Engineer: What surface of the target does this binder cover?

Analyst: A mostly helical face and an adjoining loop, where aromatic and methionine side chains lie among charged ones. The target is a ferritin/DPS domain-containing protein from unclassified Candidatus Gracilibacteria.

Engineer: Here is the target sequence: MSKFDLQIEKKDKIISKLEILLASENVSNLKTRKYHRNVESKRFKGMHKFFEELYNASFERIDEIAERIRILGAYTKGTFKEYLELSIIKEEDKLEVSESDMFDNLAEDKLAILDLMKKIIDLASENGDVGTESLLSGFVEDYEKDLWMIRSMNK

And here is the starting design, a two-helix minibinder of 83 residues: QDEEDEEIDEEIEELFDQFRAAMDEEEAVRYDPDGEERELDPESAAEVRRLNAEAKRLLEEIFALMRELRRRRRARRAARRAQ

Modelled complex:
Amino acid sequence: MSKFDLQIEKKDKIISKLEILLASENVSNLKTRKYHRNVESKRFKGMHKFFEELYNASFERIDEIAERIRILGAYTKGTFKEYLELSIIKEEDKLEVSESDMFDNLAEDKLAILDLMKKIIDLASENGDVGTESLLSGFVEDYEKDLWMIRSMNK
Amino acid sequence: QDEEDEEIDEEIEELFDQFRAAMDEEEAVRYDPDGEERELDPESAAEVRRLNAEAKRLLEEIFALMRELRRRRRARRAARRAQ
């Protein structure tokens, strides 16, 4: 056994799932940045700030996912083509999106990614990957609070 | 430690309620009940600016607290691995 072996079963499958998570977070990040630029809000002229805070937190998660993949012994994927092929999240093709739809669409993204993360947590837990389980459990908590705020915005 | 996190969560909720109230007040000043944008006198325009600045400040505070919770979670994960 190599002295660098983390003793994780099904490590390649975990890495594959983390690549899907990385791609999905990147696609959702770009969507959030597009909404930041385009939002028109009757109730709050500074609504761009809310989307900015969301995508900044998303950038932090992107870095942490990539770091975890590297720790598991793989290089990370990083082309737009790769992200679109792997992502469970679809791009926002429309230029004109209402504020309410922006929030609904991001909530859908976060719910889909939340489900993916829970499945990865189960896989990691079953195979001795405590580091992935712990990292993603924190992301789940972040997503739950994001969803609470987003849902509260749309009443 | 868990009690302190709960206090931070409660503060986030209170600040978010204040943020929504500030948004509701700004909307009420800017629009009539039919949804038509009002012409604002200087006093009302100044109030809109104040409410907008307050809402931005509240958002900054909310997300700063969320970052603090993230830092605390990371510290607890590191401590558990060391045990």

Analyst: Every structure and binding outcome we discuss is computed, not measured.

Engineer: Does F19Y/L59H/F63W sacrifice binding strength?

Analyst: Yes, predicted strength falls far below the starting design's. Binder Tyr19 and Trp63 keep their predecessors' partners, but His59, in the second helix, loses the leucine's contact with target Phe50. Added polarity or bulk may suit this greasy patch poorly, though no single edit can be blamed.

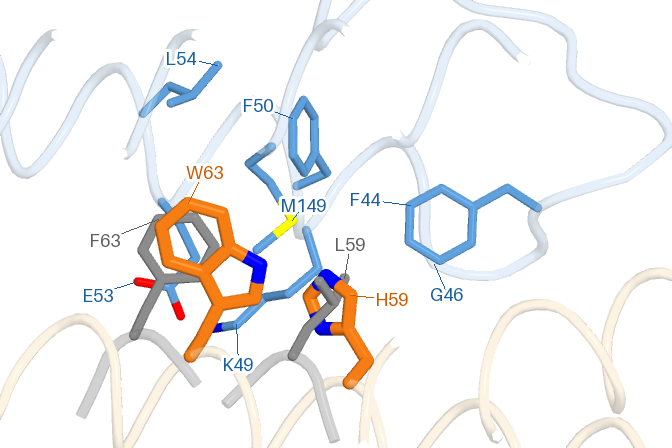
F63W and L59H near target Phe44, Phe50, Leu54 and Met149, with old side chains gray, new ones orange and target residues blue. Here and below, any dashes link polar atoms that lie close in one sampled model; some don't hold up in repeat predictions, and the text doesn't count them.

Engineer: True or false: the E26D/N52S/E60R mutant would outperform the starting design in binding.

Analyst: False, they are predicted to tie. Binder Ser52 only grazes target Phe44, where asparagine rested against it. Binder Arg60 still lies against target Lys49 but replaces a salt bridge with like charges, suggesting that bridge is dispensable. The starting design stays.

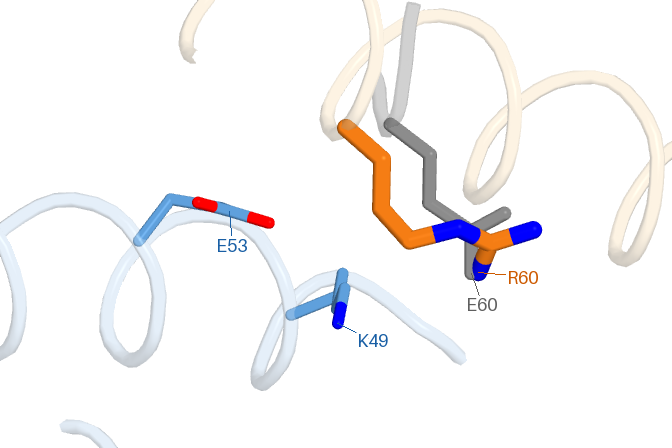
E60R beside target Lys49 and Glu53.

Engineer: N52V: keep or toss, binding-wise?

Analyst: Keep; predicted binding improves, making this the best design so far. Both side chains reach from the second helix to target Phe44, but valine probably offers the ring a better nonpolar surface than an amide does.

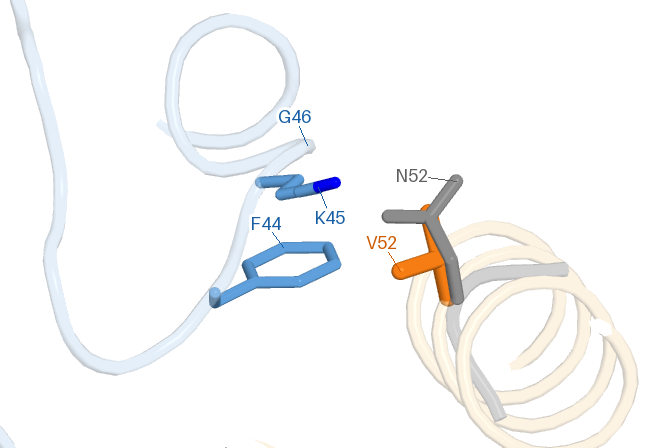
N52V beside target Phe44, Lys45 and Gly46.

Engineer: What happens to affinity when E26Y/P33K/M66R is introduced into that design?

Analyst: Predicted affinity falls sharply. The mutant cannot be placed reliably, so its contacts are unknown. Beforehand, binder Glu26 touches target Phe44 and hydrogen-bonds to the Lys45 backbone, while binder Met66 lies against target Lys145 and Met149. Disturbing either site could be costly.

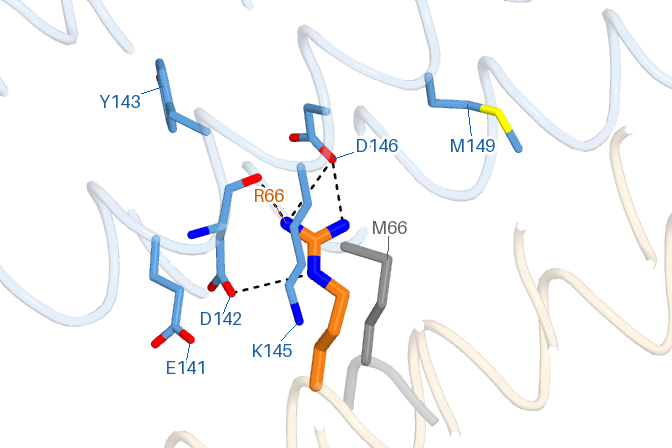
M66R with target Asp142, Lys145, Asp146 and Met149.

Engineer: In the model, does E26L/R70E/R74D tighten or loosen the complex?

Analyst: It loosens the modelled complex greatly, and the binder sits differently. Binder Glu26's hydrogen bond disappears, as does Arg70's salt bridge to target Glu60. Two new acids facing an acidic part of the target plausibly contribute through repulsion.

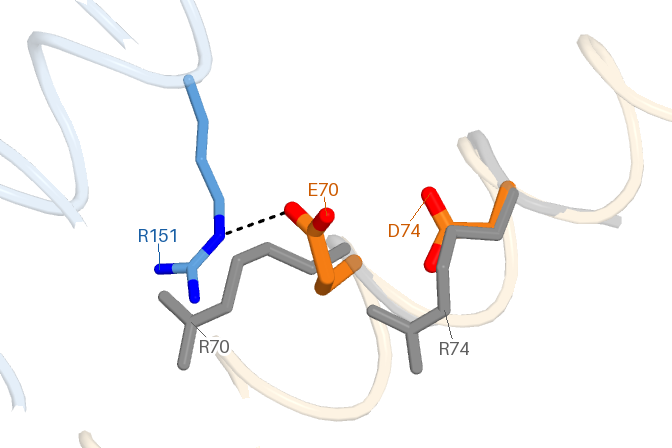
R70E and R74D with target Arg151, the old binder laid onto the new pose.

Engineer: Does D9E/L59W/M66T sacrifice binding strength?

Analyst: Yes, the predicted loss is large, and no trustworthy arrangement emerges. Tryptophan may crowd binder Leu59's place against target Phe44, Lys49 and Phe50, and threonine may lack the reach of binder Met66, but both explanations are conjecture.

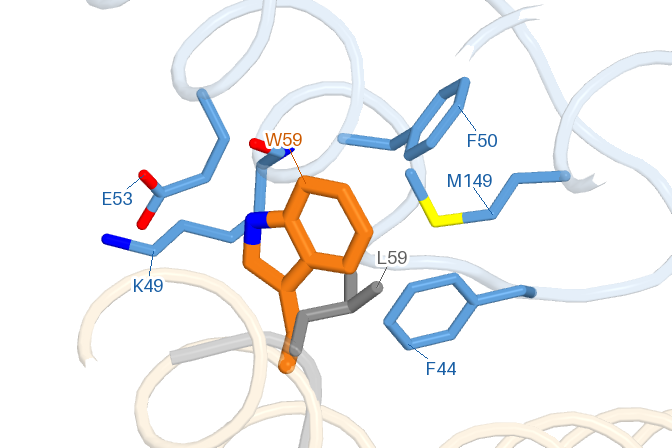
L59W near target Phe44, Lys49 and Phe50, the mutant laid onto the earlier design's pose.

Engineer: True or false: F19L/E26H/E60Q would bind better than the best design so far.

Analyst: False, it is predicted to underperform. In the first helix, Leu19 gives up phenylalanine's packing against target Phe44 and only skims Met153. Binder His26 bonds to the backbone of target Arg43 instead of Lys45, and binder Gln60 loses the Lys49 salt bridge. That bridge seemed dispensable earlier, so the other two edits are likelier causes.

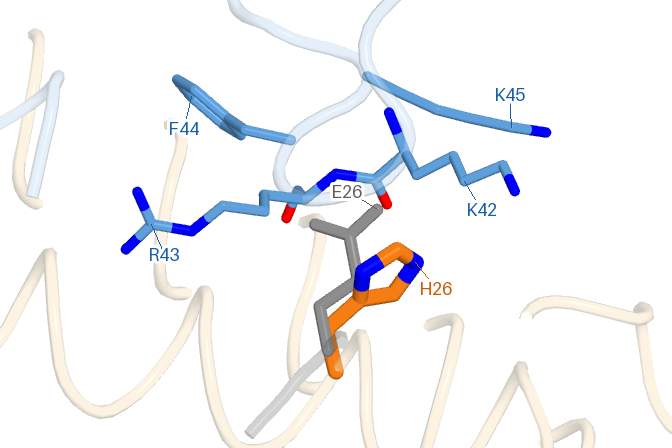
E26H beside target Lys42, Arg43, Phe44 and Lys45.

Engineer: R20L/R74Y/R81H: keep or toss?

Analyst: Keep; computed binding improves, and this becomes the best design so far, with Val52 retained. Near the second helix's end, Tyr74 gains packing against target Ser134 and His81 against Val130, where the arginines had little contact. Binder Leu20 eases away from target Ser152, and binder Arg70 adds a salt bridge to Glu64. The longer interface may help, but no edit is isolated.

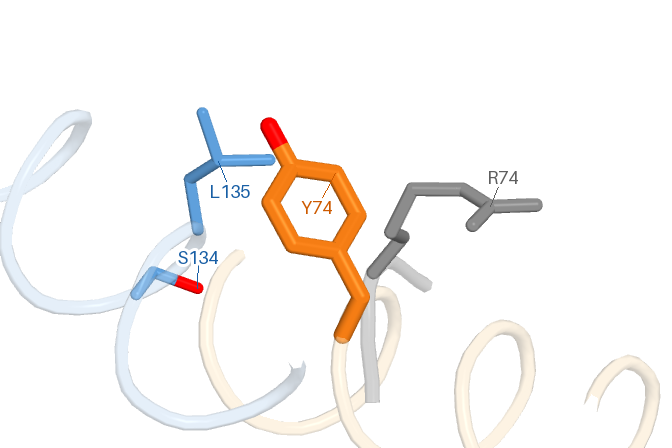
R74Y near target Ser134 and Leu135, the old binder laid onto the new pose.

Engineer: What happens to affinity with L59N?

Analyst: Predicted affinity drops steeply. Binder Asn59 still meets target Lys49 and Phe50, and even hydrogen-bonds to the Lys49 backbone, but both it and binder Lys56 lose target Phe44. This lone edit suggests that a hydrogen bond cannot repay the loss of leucine's nonpolar packing between those rings.

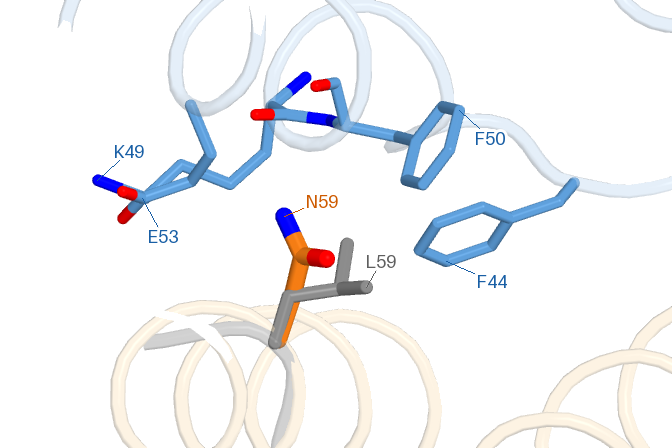
L59N among target Phe44, Lys49, Phe50 and Glu53.

Engineer: Does D9V tighten or loosen the modelled complex?

Analyst: Neither; it is about unchanged, and the edit is not carried forward. Valine removes the salt bridge from binder Asp9, early in the first helix, to target Lys145. Peripheral charge pairs compete with water, which may explain the indifference.

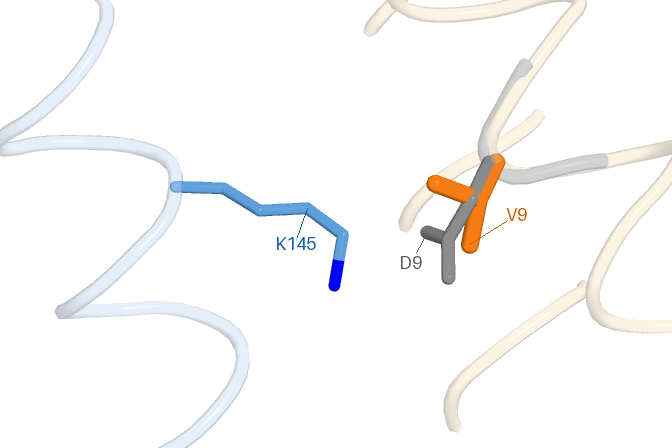
D9V with target Lys145.

Engineer: Does Y74Q sacrifice binding strength?

Analyst: No, predicted strength is roughly preserved. Binder Gln74 merely brushes target Ser134 and Leu135, so tyrosine's closer packing seems unnecessary, and the earlier gain cannot simply be credited to its ring. Tyr74 stays nonetheless.

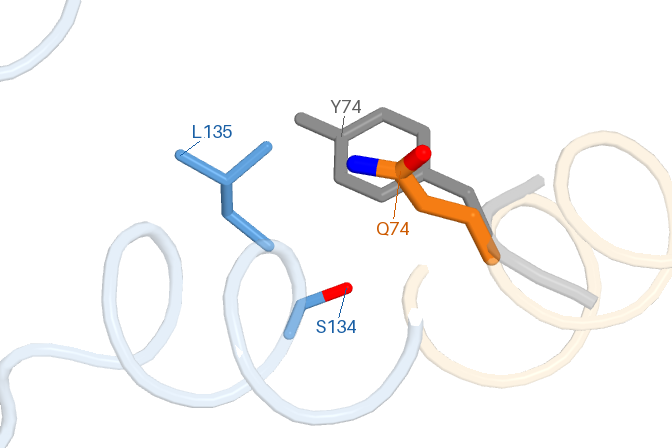
Y74Q near target Ser134 and Leu135.

Engineer: True or false: the M66E mutant would outperform the best design so far.

Analyst: False, it is expected to bind more weakly. Binder Glu66 keeps contact with target Lys145, but loses Met149 and brings negative charge close to Asp146. Lost hydrophobic contact and repulsion probably both matter.

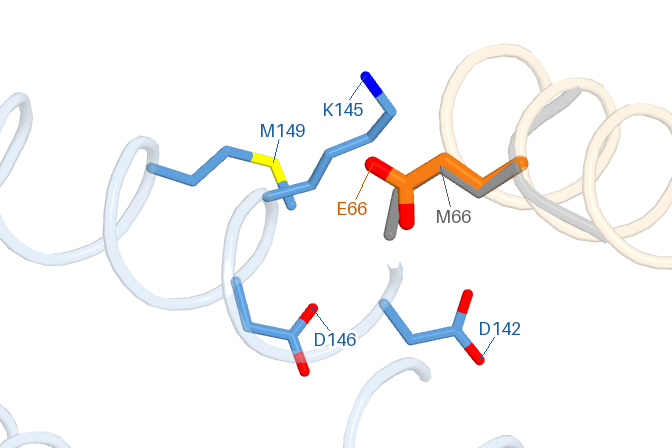
M66E among target Asp142, Lys145, Asp146 and Met149.

Engineer: M23L/K56N/F63K: keep or toss, binding-wise?

Analyst: Toss; predicted binding is far worse. Binder Phe63, midway along the second helix, nestles against target Phe50, Leu54 and Met149. Lysine abandons them, though it forms a salt bridge with Asp146. Binder Leu23 also loses target Met153, and Asn56 loses Phe44. The new charge pair apparently cannot offset so much lost packing.

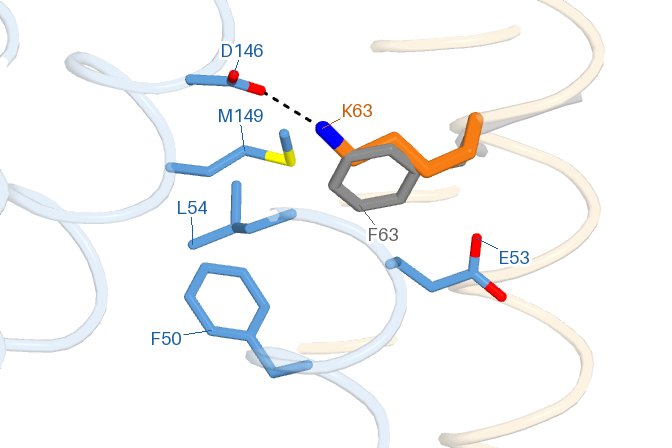
F63K among target Phe50, Glu53, Leu54, Asp146 and Met149.

Engineer: What happens to affinity when E13P/L59Q/M66L is introduced?

Analyst: Computed affinity falls. Binder Pro13 and Leu66 keep the old partners, while Gln59 trades packing against target Phe50 for hydrogen bonds to the Gly46 and Phe50 backbone. Binder Glu26 also releases the target loop. Polarity at 59 may again hurt, and proline may distort the first helix.

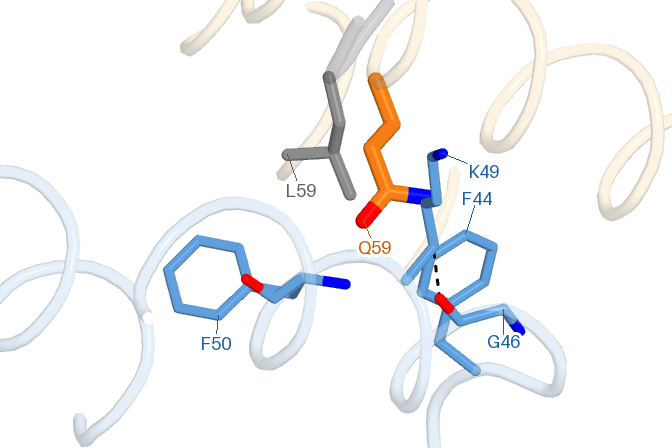
L59Q among target Phe44, Gly46, Lys49 and Phe50.

Engineer: In the model, does E13D/L20P/L69F tighten or loosen the complex?

Analyst: It loosens the modelled complex severely, leaving no dependable placement from which to read contacts. Binder Leu20 and Leu69 hardly reach the target beforehand, while Glu13 rests on target Trp148. Proline lacks the backbone hydrogen a helix needs, so Pro20 disrupting the first helix is one possibility.

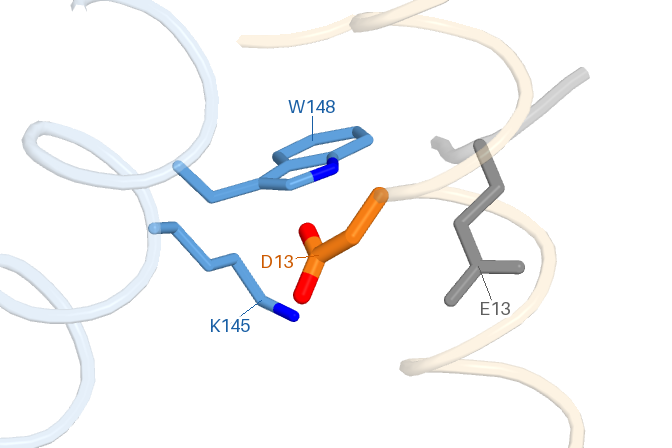
E13D near target Lys145 and Trp148, the mutant laid onto the earlier design's pose.

Engineer: Does F16N/E26Y/R30E sacrifice binding strength?

Analyst: Yes, a great deal, by prediction. Binder Phe16 spans target Trp148, Met149, Ser152 and Met153; asparagine keeps Trp148 and hydrogen-bonds to Ser152 but loses both methionines. Binder Tyr26 and Glu30 forfeit hydrogen bonds to the target loop's backbone, although the tyrosine lies along that loop and the glutamate pairs with Lys45. Any of these losses could contribute.

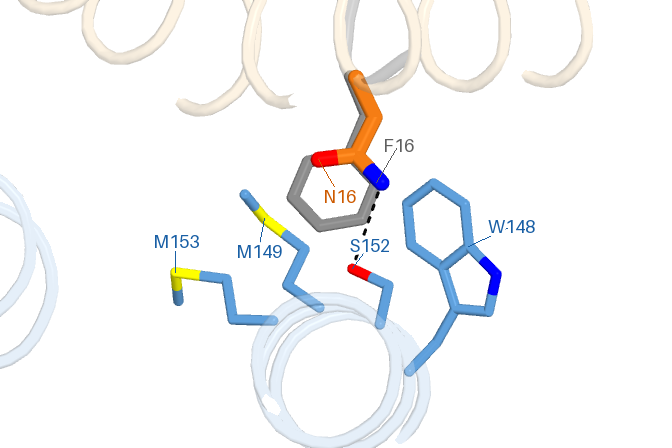
F16N beside target Trp148, Met149, Ser152 and Met153.

Engineer: True or false: D9E/E43A/V48I would bind better than the best design so far.

Analyst: False, the prediction is about a tie, so these edits are left behind. Binder Glu9 preserves the salt bridge to target Lys145. Binder position 43 has no steady partner and 48 only grazes target Lys45, before and after, so the interface hardly changes.

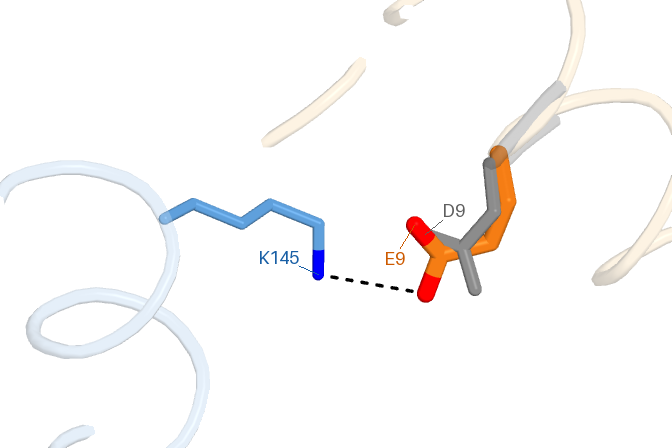
D9E beside target Lys145.

Engineer: E26K: keep or toss?

Analyst: Toss; predicted binding worsens greatly. The binder shifts to a different position, with Lys26 pairing with target Glu85 in place of glutamate's contacts with Phe44 and the Lys45 backbone. The target loop carries Lys42, Arg43 and Lys45, so it plausibly repels another positive charge, and lysine's side chain cannot accept a hydrogen bond as glutamate's can.

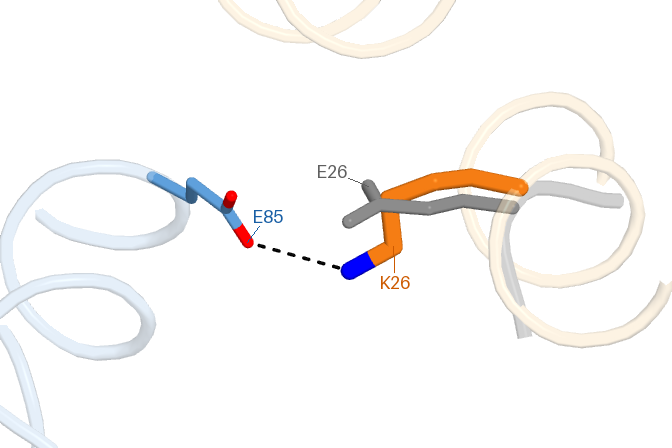
E26K with target Glu85, the old binder laid onto the new pose.

Engineer: Which design is best overall?

Analyst: The one carrying R20L/N52V/R74Y/R81H. It is predicted to bind better than the start, with a confidently modelled interface. Its sequence is: QDEEDEEIDEEIEELFDQFLAAMDEEEAVRYDPDGEERELDPESAAEVRRLVAEAKRLLEEIFALMRELRRRRYARRAARHAQ

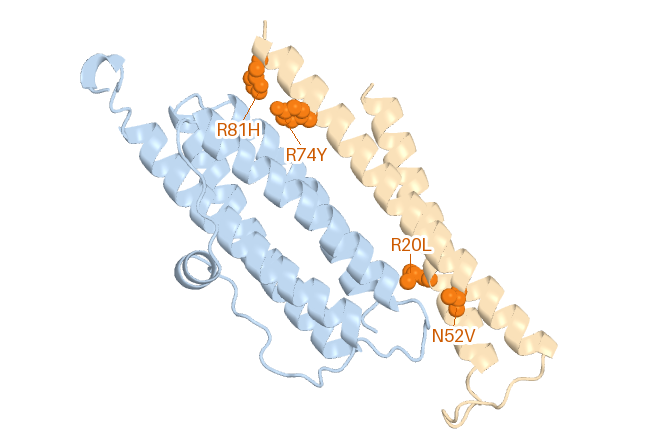
The whole final complex, target pale blue and binder pale orange, with the side chains changed by R20L/N52V/R74Y/R81H as orange spheres.

Engineer: So what does this target want from a binder?

Analyst: The predictions favor nonpolar cover over target Phe44, Phe50, Leu54, Met149 and Met153. Single edits give the clearest evidence: on the binder, valine beats asparagine at 52, leucine far outdoes asparagine at 59, and methionine beats glutamate at 66. Binder Phe16, Phe19 and Phe63 complete that surface and look worth preserving, though each changes only alongside other edits.

Around this core, they favor an acid at binder position 26, facing the target's basic loop. Binder Arg30 at that loop's backbone and Arg70 among target Glu60, Glu64 and Asp142 probably help too. Binder Leu20, Tyr74 and His81 are favored as a group, yet glutamine serves about equally at 74, and the salt bridges from binder positions 9 and 60 appear optional.

The predictions argue against polar or charged replacements in the core, even those that gain a hydrogen bond or salt bridge, and against lysine at 26. Less directly, they discourage acids at 70 and 74, tryptophan at 59 or 63, and proline within the first helix.